# A nanobody against PemK, side chain by side chain

A tryptophan sits on a strand of the bacterial growth inhibitor PemK, our target, in a site it shares with several phenylalanines and a run of arginines. The binder is a nanobody.

Target sequence: MKNFDVCNQEKKEIEQVSPFEFEFNEREIWWCSIGLNIGNEEDGKNTFHERPVLILKKFNKHMTWILPTTSNEKQNIFYHQLFYMHQRFSVILSQLRLISSKRLRRRMVKITERDFISIQNKVILLIKKAEPSM

Starting nanobody: QVQLVESGGGLVQAGASLRLSCAASGSTSGALGGYMGWYRQAPGKQRELVAAISLSDGSTNYADSVKGRFTISRDRAKNMVYLQMNSLKPEDTAVYYCNFESFTIERRRDSWGQGTQVTVSS

A model of the two together, with the target as the first chain:
Amino acid sequence: MKNFDVCNQEKKEIEQVSPFEFEFNEREIWWCSIGLNIGNEEDGKNTFHERPVLILKKFNKHMTWILPTTSNEKQNIFYHQLFYMHQRFSVILSQLRLISSKRLRRRMVKITERDFISIQNKVILLIKKAEPSM
Amino acid sequence: QVQLVESGGGLVQAGASLRLSCAASGSTSGALGGYMGWYRQAPGKQRELVAAISLSDGSTNYADSVKGRFTISRDRAKNMVYLQMNSLKPEDTAVYYCNFESFTIERRRDSWGQGTQVTVSS
């Protein structure tokens, strides 16, 4: 059972926080307060409902598209596997989300341009409903 | 577990300089991402950030109240972080804590030192 009332209180706190964090940029992975969400939408993992996310597109200093990460090993067109910080994890391509930068907590790592372009191309393929090239 | 040892605190007069040092030792497995930094707590106040440095790329962040006066730096070889505090004011009086924040894809963790007292007399 998801405790949405605790998550709502966390949202109120996030709204009031002045950012401590450095500027954020595309290709960076950040710990992010994504909260508790509905159904199979990706949730935060710890008591503060946080999860690492990839910055896919920065629109301005306030708004960004992100892709959440997971340690679950799934191999299909909705997942892209990465290896950073001595850990294997996946970016969930299907769970693209707009967030406020107020939700960003800590920068972890910046992925390579090569990995980033690969992720971008796969997201574009999902949008166009084209089958991925083998 | 990471252990943090602060040094360099003391009593100084306003306008003086002081340098705090923090040595990190202990288990470092999996700690490729993270931050080291300094927080302070004055009596009756909440602990606040003073300065932080990213362990991944060396970028820095400072509280507005200390910008231009304090400088954080690191010595990667010695696993040390320093806080150079210039033009000290009585308002800088506090216990200063070294902090190490590490993270993996699964977890964020904090480690704290015991604190060192900085007292700035007028």

All structures and binding changes here are a computational model's predictions, not observations. Numbering is sequential along each chain rather than by an antibody scheme. Mutations always belong to the binder, and each mutant is built from, and compared with, the best design so far.

## CDR3 and its supporting positions

The first mutant is A52V+R108T. In CDR2, A52 grazes target F20 and F22; in CDR3, R108 lies against target W31 and forms a salt bridge with target E50. If these mutations are made, the model says, the nanobody will bind far worse. No reliable pose emerges. Losing the bridge may matter in this sequence, but the two mutations cannot be judged separately.

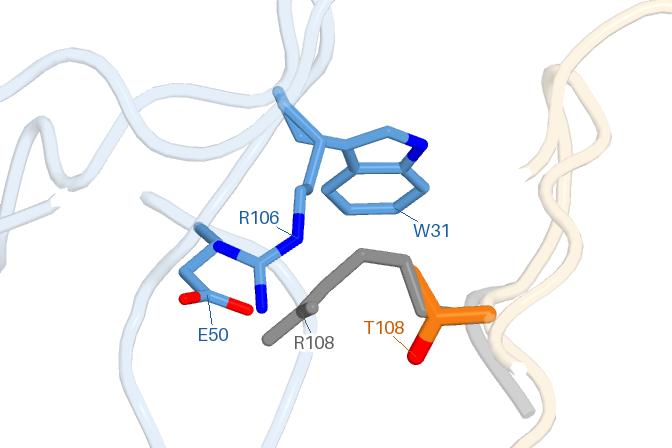
R108T beside target W31, E50 and R106, with the old side chain gray, the new one orange and target residues blue. The close-ups each come from a single predicted structure, whose polar contacts are dashed; the text goes by what most predictions agree on, which may be fewer bonds.

F103Y+E106L alters CDR3, where F103 rests on target W31, R106 and M108, and E106 pairs with target K45 and hydrogen-bonds to target S71. Evaluated computationally, the pair hurts binding badly. The complex becomes uncertain; leucine cannot make glutamate's polar bonds, and the added hydroxyl may fit poorly.

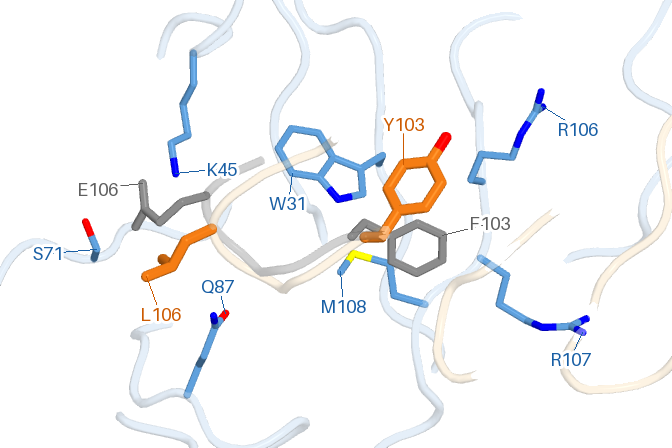
E106L and F103Y among target W31, K45, S71, R106 and M108.

Next comes Y35N+T104S+I105T+E106K. In CDR1, Y35 contacts target F22, R106 and the R107 backbone. Binder T104 touches target Q87, I105 meets target P52, Q87 and F89, and E106 pairs with target K45. Put simply, this mutant is predicted to stick far less tightly. It has no dependable placement, perhaps because packing shrinks while lysine faces lysine.

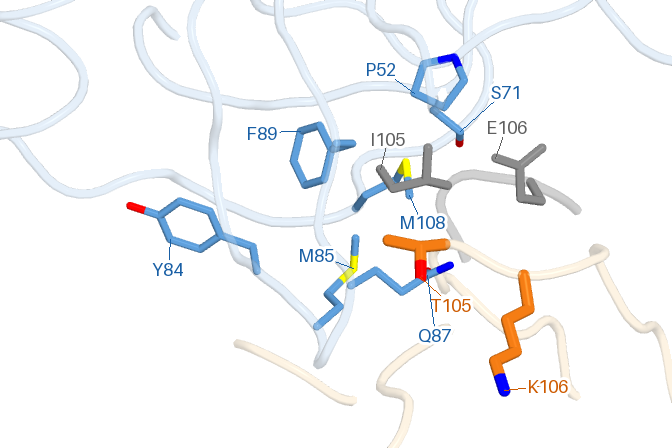
I105T and E106K laid onto the earlier pose, near target P52, S71, Q87 and F89.

In A52V+S59D+I105M+D110Y, A52 starts out brushing target F20 and F22, S59 hydrogen-bonds to target R107, I105 occupies the target's P52 and F89 patch, and D110 has no steady partner. With these mutations, modelled binding is likely to be better, and all four carry forward. V52 and D59 pack against target F22, D59 forms a salt bridge with target R107, and M105 additionally reaches target T69 and M108. Y110 remains unpartnered. Charge pairing and fuller packing plausibly help, though no mutation earns sole credit.

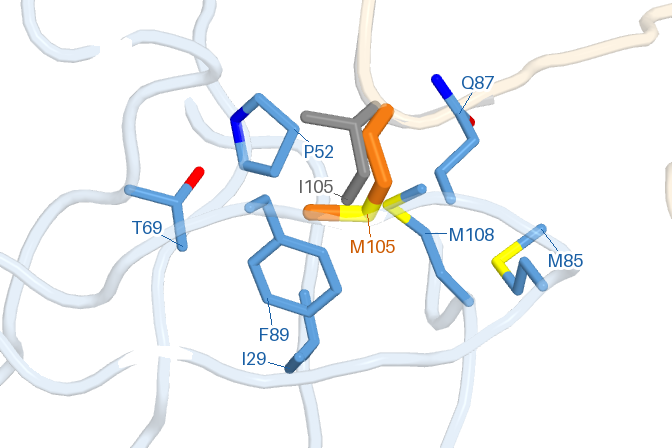
I105M among target I29, P52, T69, Q87, F89 and M108.

## CDR1, CDR2 and their CDR3 partners

G34I+Y110F changes two residues without steady target contacts. Following these mutations, the nanobody is predicted to bind more strongly, and both are kept. Neither new residue engages the target, but binder G30 gains a backbone hydrogen bond to target Q87, and L32 settles against target M85 and Q87, while some CDR3 packing is lost. The benefit may be indirect, through a reshaped CDR1.

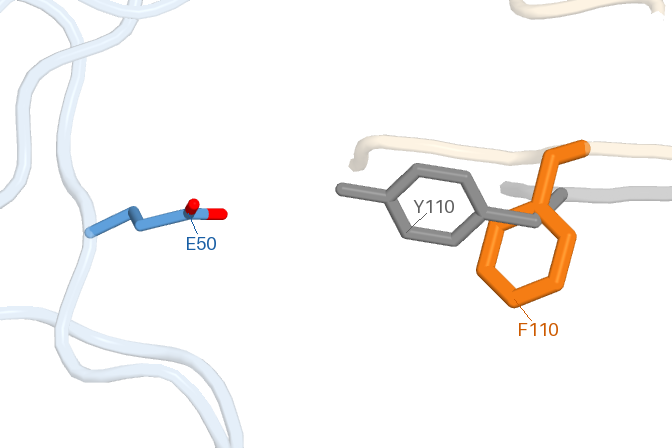
Y110F with target E50.

Consider A31D+V52E+M105D+E106W. A31 has no steady partner, V52 touches target F22, M105 nestles among target I29, P52, T69, Q87 and F89, and E106 bonds to target K45 and S71. If this set is made, computed binding will be much worse. The model finds no convincing pose, plausibly because burying carboxylates against nonpolar groups is costly and tryptophan cannot form the salt bridge.

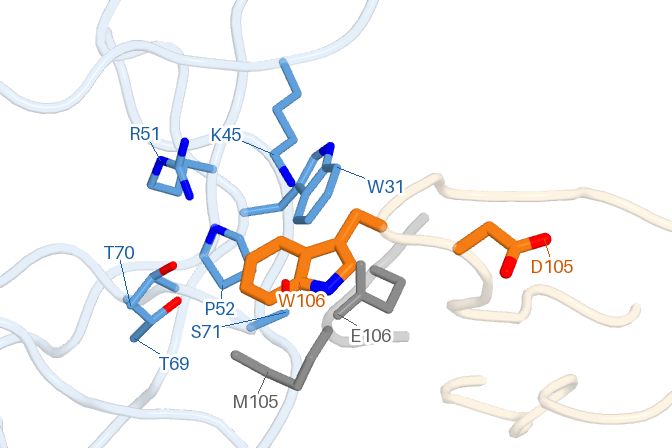
E106W and M105D near target K45, P52, T69 and S71.

In G33R+V52R+N61W+T104S, G33 initially skims target R107 and M108, V52 meets target F22, N61 meets target E21 and F22, and the T104 backbone hydrogen-bonds to target W31. On evaluation, the combination greatly hurts predicted binding. Without a trustworthy structure, crowding by three bulky side chains is only a guess.

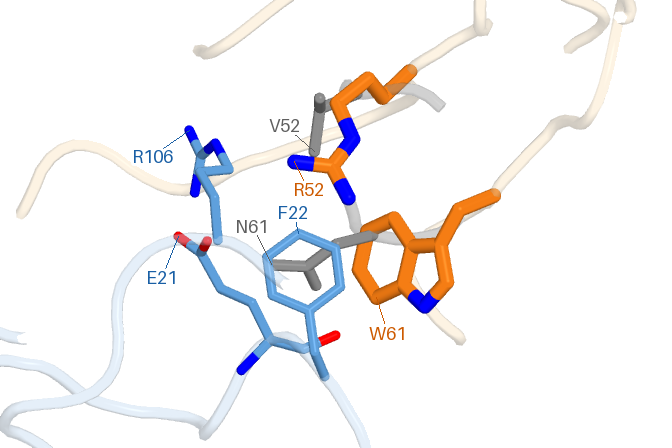
V52R and N61W beside target E21, F22 and R106.

Y35R+R108L replaces the tyrosine lying on target F22, R106 and R107, and the arginine paired with target E50. In short, the nanobody is expected to stick much less tightly. Its position is unresolved; placing R35 beside the target's arginines may cause repulsion.

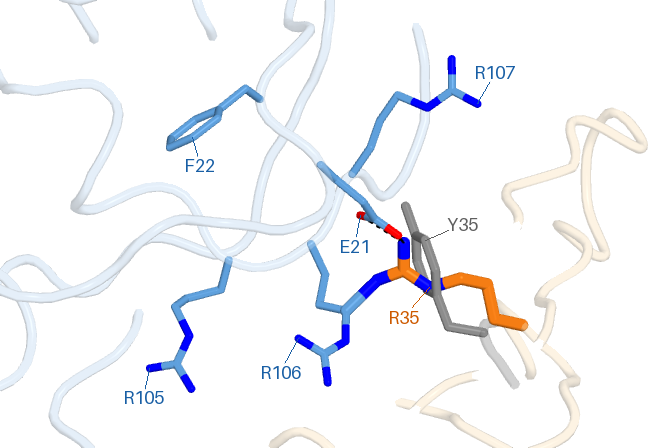
Y35R near target F22, R105, R106 and R107.

With N61V+R108T, the outgoing N61 touches target E21 and F22, while R108 bridges to target E50 but sits near the like-charged target R105. If both are made, binding is likely to be better in the model, and this becomes the best design so far. V61 adds packing on target F20, and T108 rests on target W31. Extra nonpolar contact and reduced repulsion may outweigh the lost bridge. Notice that A52V and R108T, unfavorable together in the starting design, now coexist: the surrounding sequence matters.

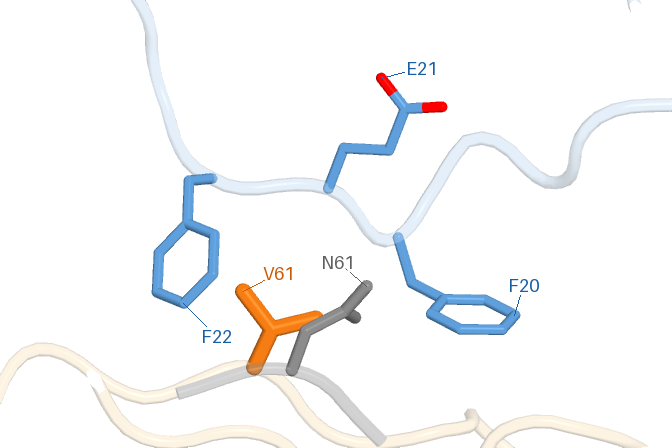
N61V beside target F20, E21 and F22.

## Around the target's arginine strand

G30Y+S54Y+D59W+E101Y spans all three CDRs. The G30 backbone bonds to target Q87, S54 grazes target F22, D59 pairs with target R107, and E101 with target R105 and R106. Following these mutations, predicted binding is far weaker. No clear pose survives, possibly because aromatic rings replace acids that complement the arginines.

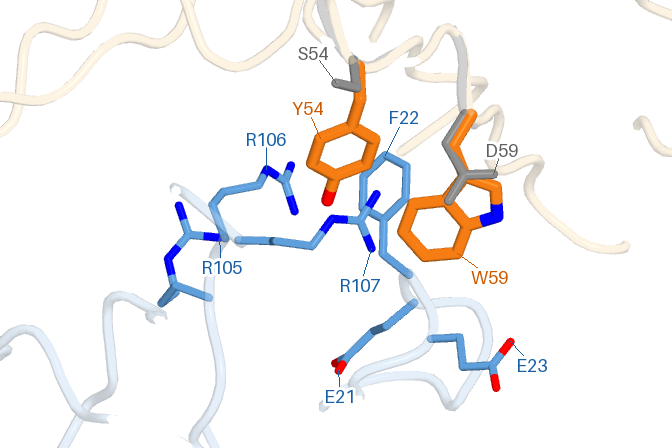
D59W and S54Y laid onto the earlier pose, near target F22, R106 and R107.

G33K+F110L alters light contacts, those of G33 with target R107 and M108 and of F110 with target R105. Put simply, the modelled nanobody sticks far less tightly. K33 packs against target M108 and L110 against target F48, but binder G30 and L32 lose target Q87, and D57 loses its salt bridge to target R107. Lysine's bulk or charge may disturb the neighboring loops.

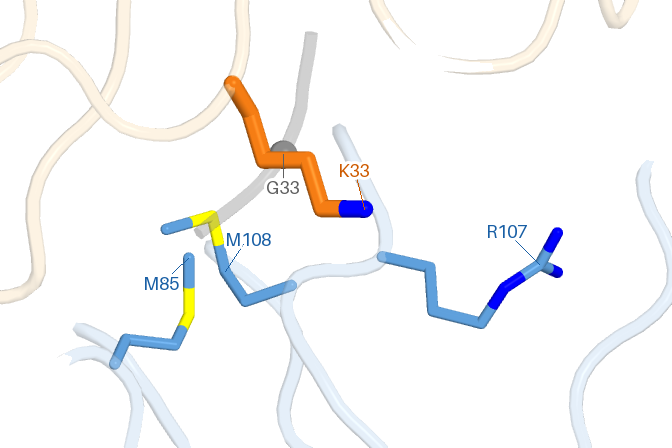
G33K among target M85, R107 and M108.

G30R+G33L replaces the glycine bonded to target Q87 and the one skimming target R107 and M108. If both go, the prediction is that binding will be far worse. L33 contacts target M85 and M108, but R30 has no steady partner, and L32 loses target Q87 and M108. CDR1 may need these glycines to adopt its shape.

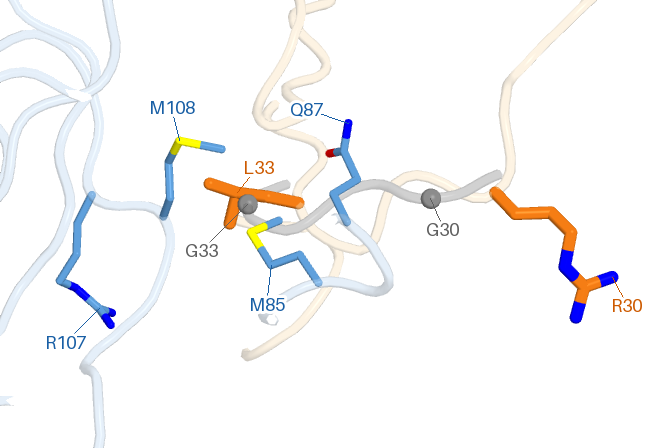
G33L and G30R near target M85, Q87, R107 and M108.

Now take Y35N+E101F+F103R+T108S. Y35 lies on target F22 and R106, E101 pairs with target R105 and R106, and F103 and T108 both touch target W31. Assessed by the model, the set severely hurts binding. The arrangement is uncertain; lost aromatic packing and added positive charge near arginines are plausible causes.

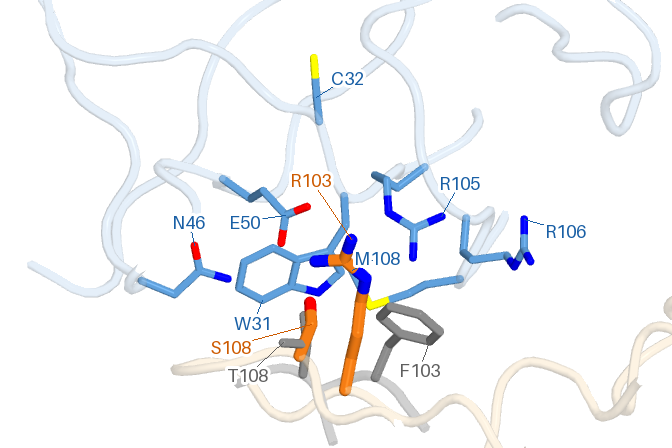
F103R and T108S laid onto the earlier pose, near target W31, E50, R106 and M108.

## Loop backbones and neighboring side chains

D57N+T104P involves D57's salt bridge to target R107 and T104's backbone hydrogen bond to target W31. With this pair, computed binding is likely to be much poorer. The model cannot place the nanobody reliably. Asparagine lacks the charge, while proline restricts the backbone and removes its amide hydrogen; either could matter.

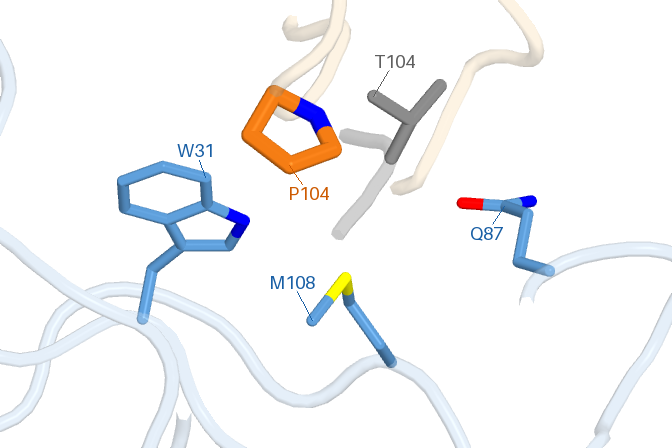
T104P laid onto the earlier pose, with target W31, Q87 and M108.

Before L32I+G33S+V61K+E101N, L32 touches target M85, Q87 and M108, G33 skims target R107 and M108, V61 covers target F20 through F22, and E101 pairs with target R105 and R106. Afterward, the nanobody is predicted to bind far more weakly. S33 and K61 hydrogen-bond to the target backbone at R107 and E21 respectively, but I32 misses target M108 and N101 has no steady contact. The new bonds probably cannot repay the lost salt bridges and packing.

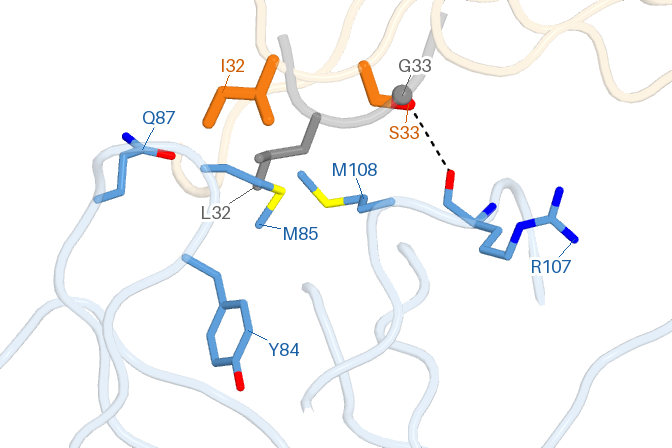
L32I and G33S near target M85, Q87, R107 and M108.

V52A+R107G trims V52, which rests on target F22, and the binder's own R107, which only brushes target W31. If these mutations are made, modelled binding will be far worse. A52 and G107 keep those contacts, although binder M105 loses target I29. The contacts hardly explain so large a drop; glycine might loosen CDR3.

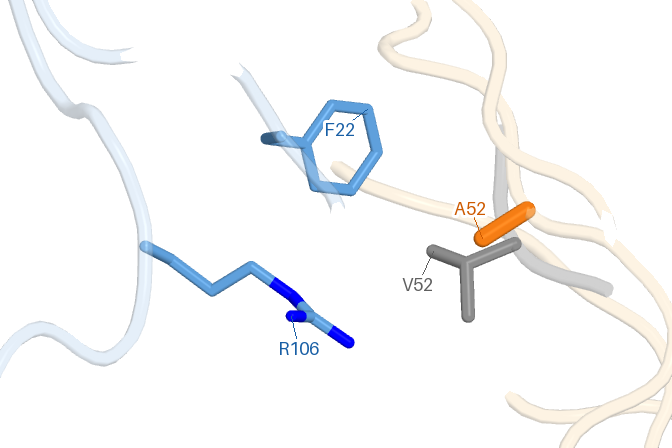
V52A beside target F22 and R106.

## The whole interface

The best design overall carries G34I+A52V+S59D+N61V+I105M+R108T+D110F. It is predicted to bind far better than the starting nanobody, with a confidently modelled interface.

Final nanobody: QVQLVESGGGLVQAGASLRLSCAASGSTSGALGIYMGWYRQAPGKQRELVAVISLSDGDTVYADSVKGRFTISRDRAKNMVYLQMNSLKPEDTAVYYCNFESFTMERTRFSWGQGTQVTVSS

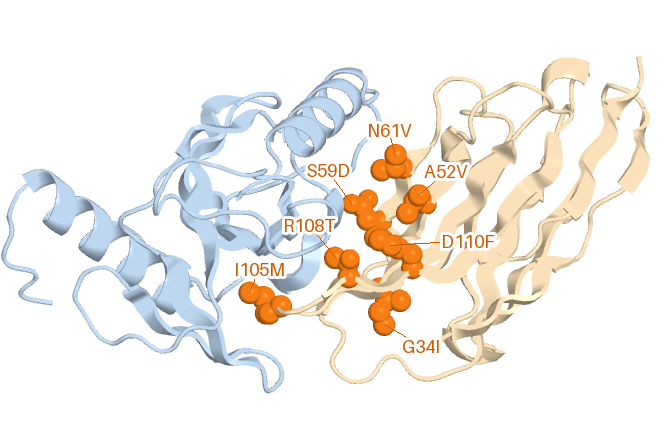
The final complex, with the target pale blue, the binder pale orange and side chains that differ from the start as orange spheres.

The predictions favor acids facing PemK's positive charges: binder D57 and D59 at target R107, E101 at target R105 and R106, and E106 at target K45. They favor aromatic rings at binder 35, against target F22 and R106, and at 103, against target W31. Methionine at binder 105 suits the target's P52 and F89 patch, valines at 52 and 61 suit the target's F22 loop, and a compact threonine at 108 fits beside target W31. In CDR1, they favor L32 against target M85, with glycines at 30 and 33.

The predictions disfavor removing those acids, putting positive charge beside the target's arginines, placing charges on its nonpolar patches, enlarging those glycines, and introducing proline at binder 104 or glycine at 107. Every mutant combines mutations, so each preference is an inference that may depend on the rest of the sequence.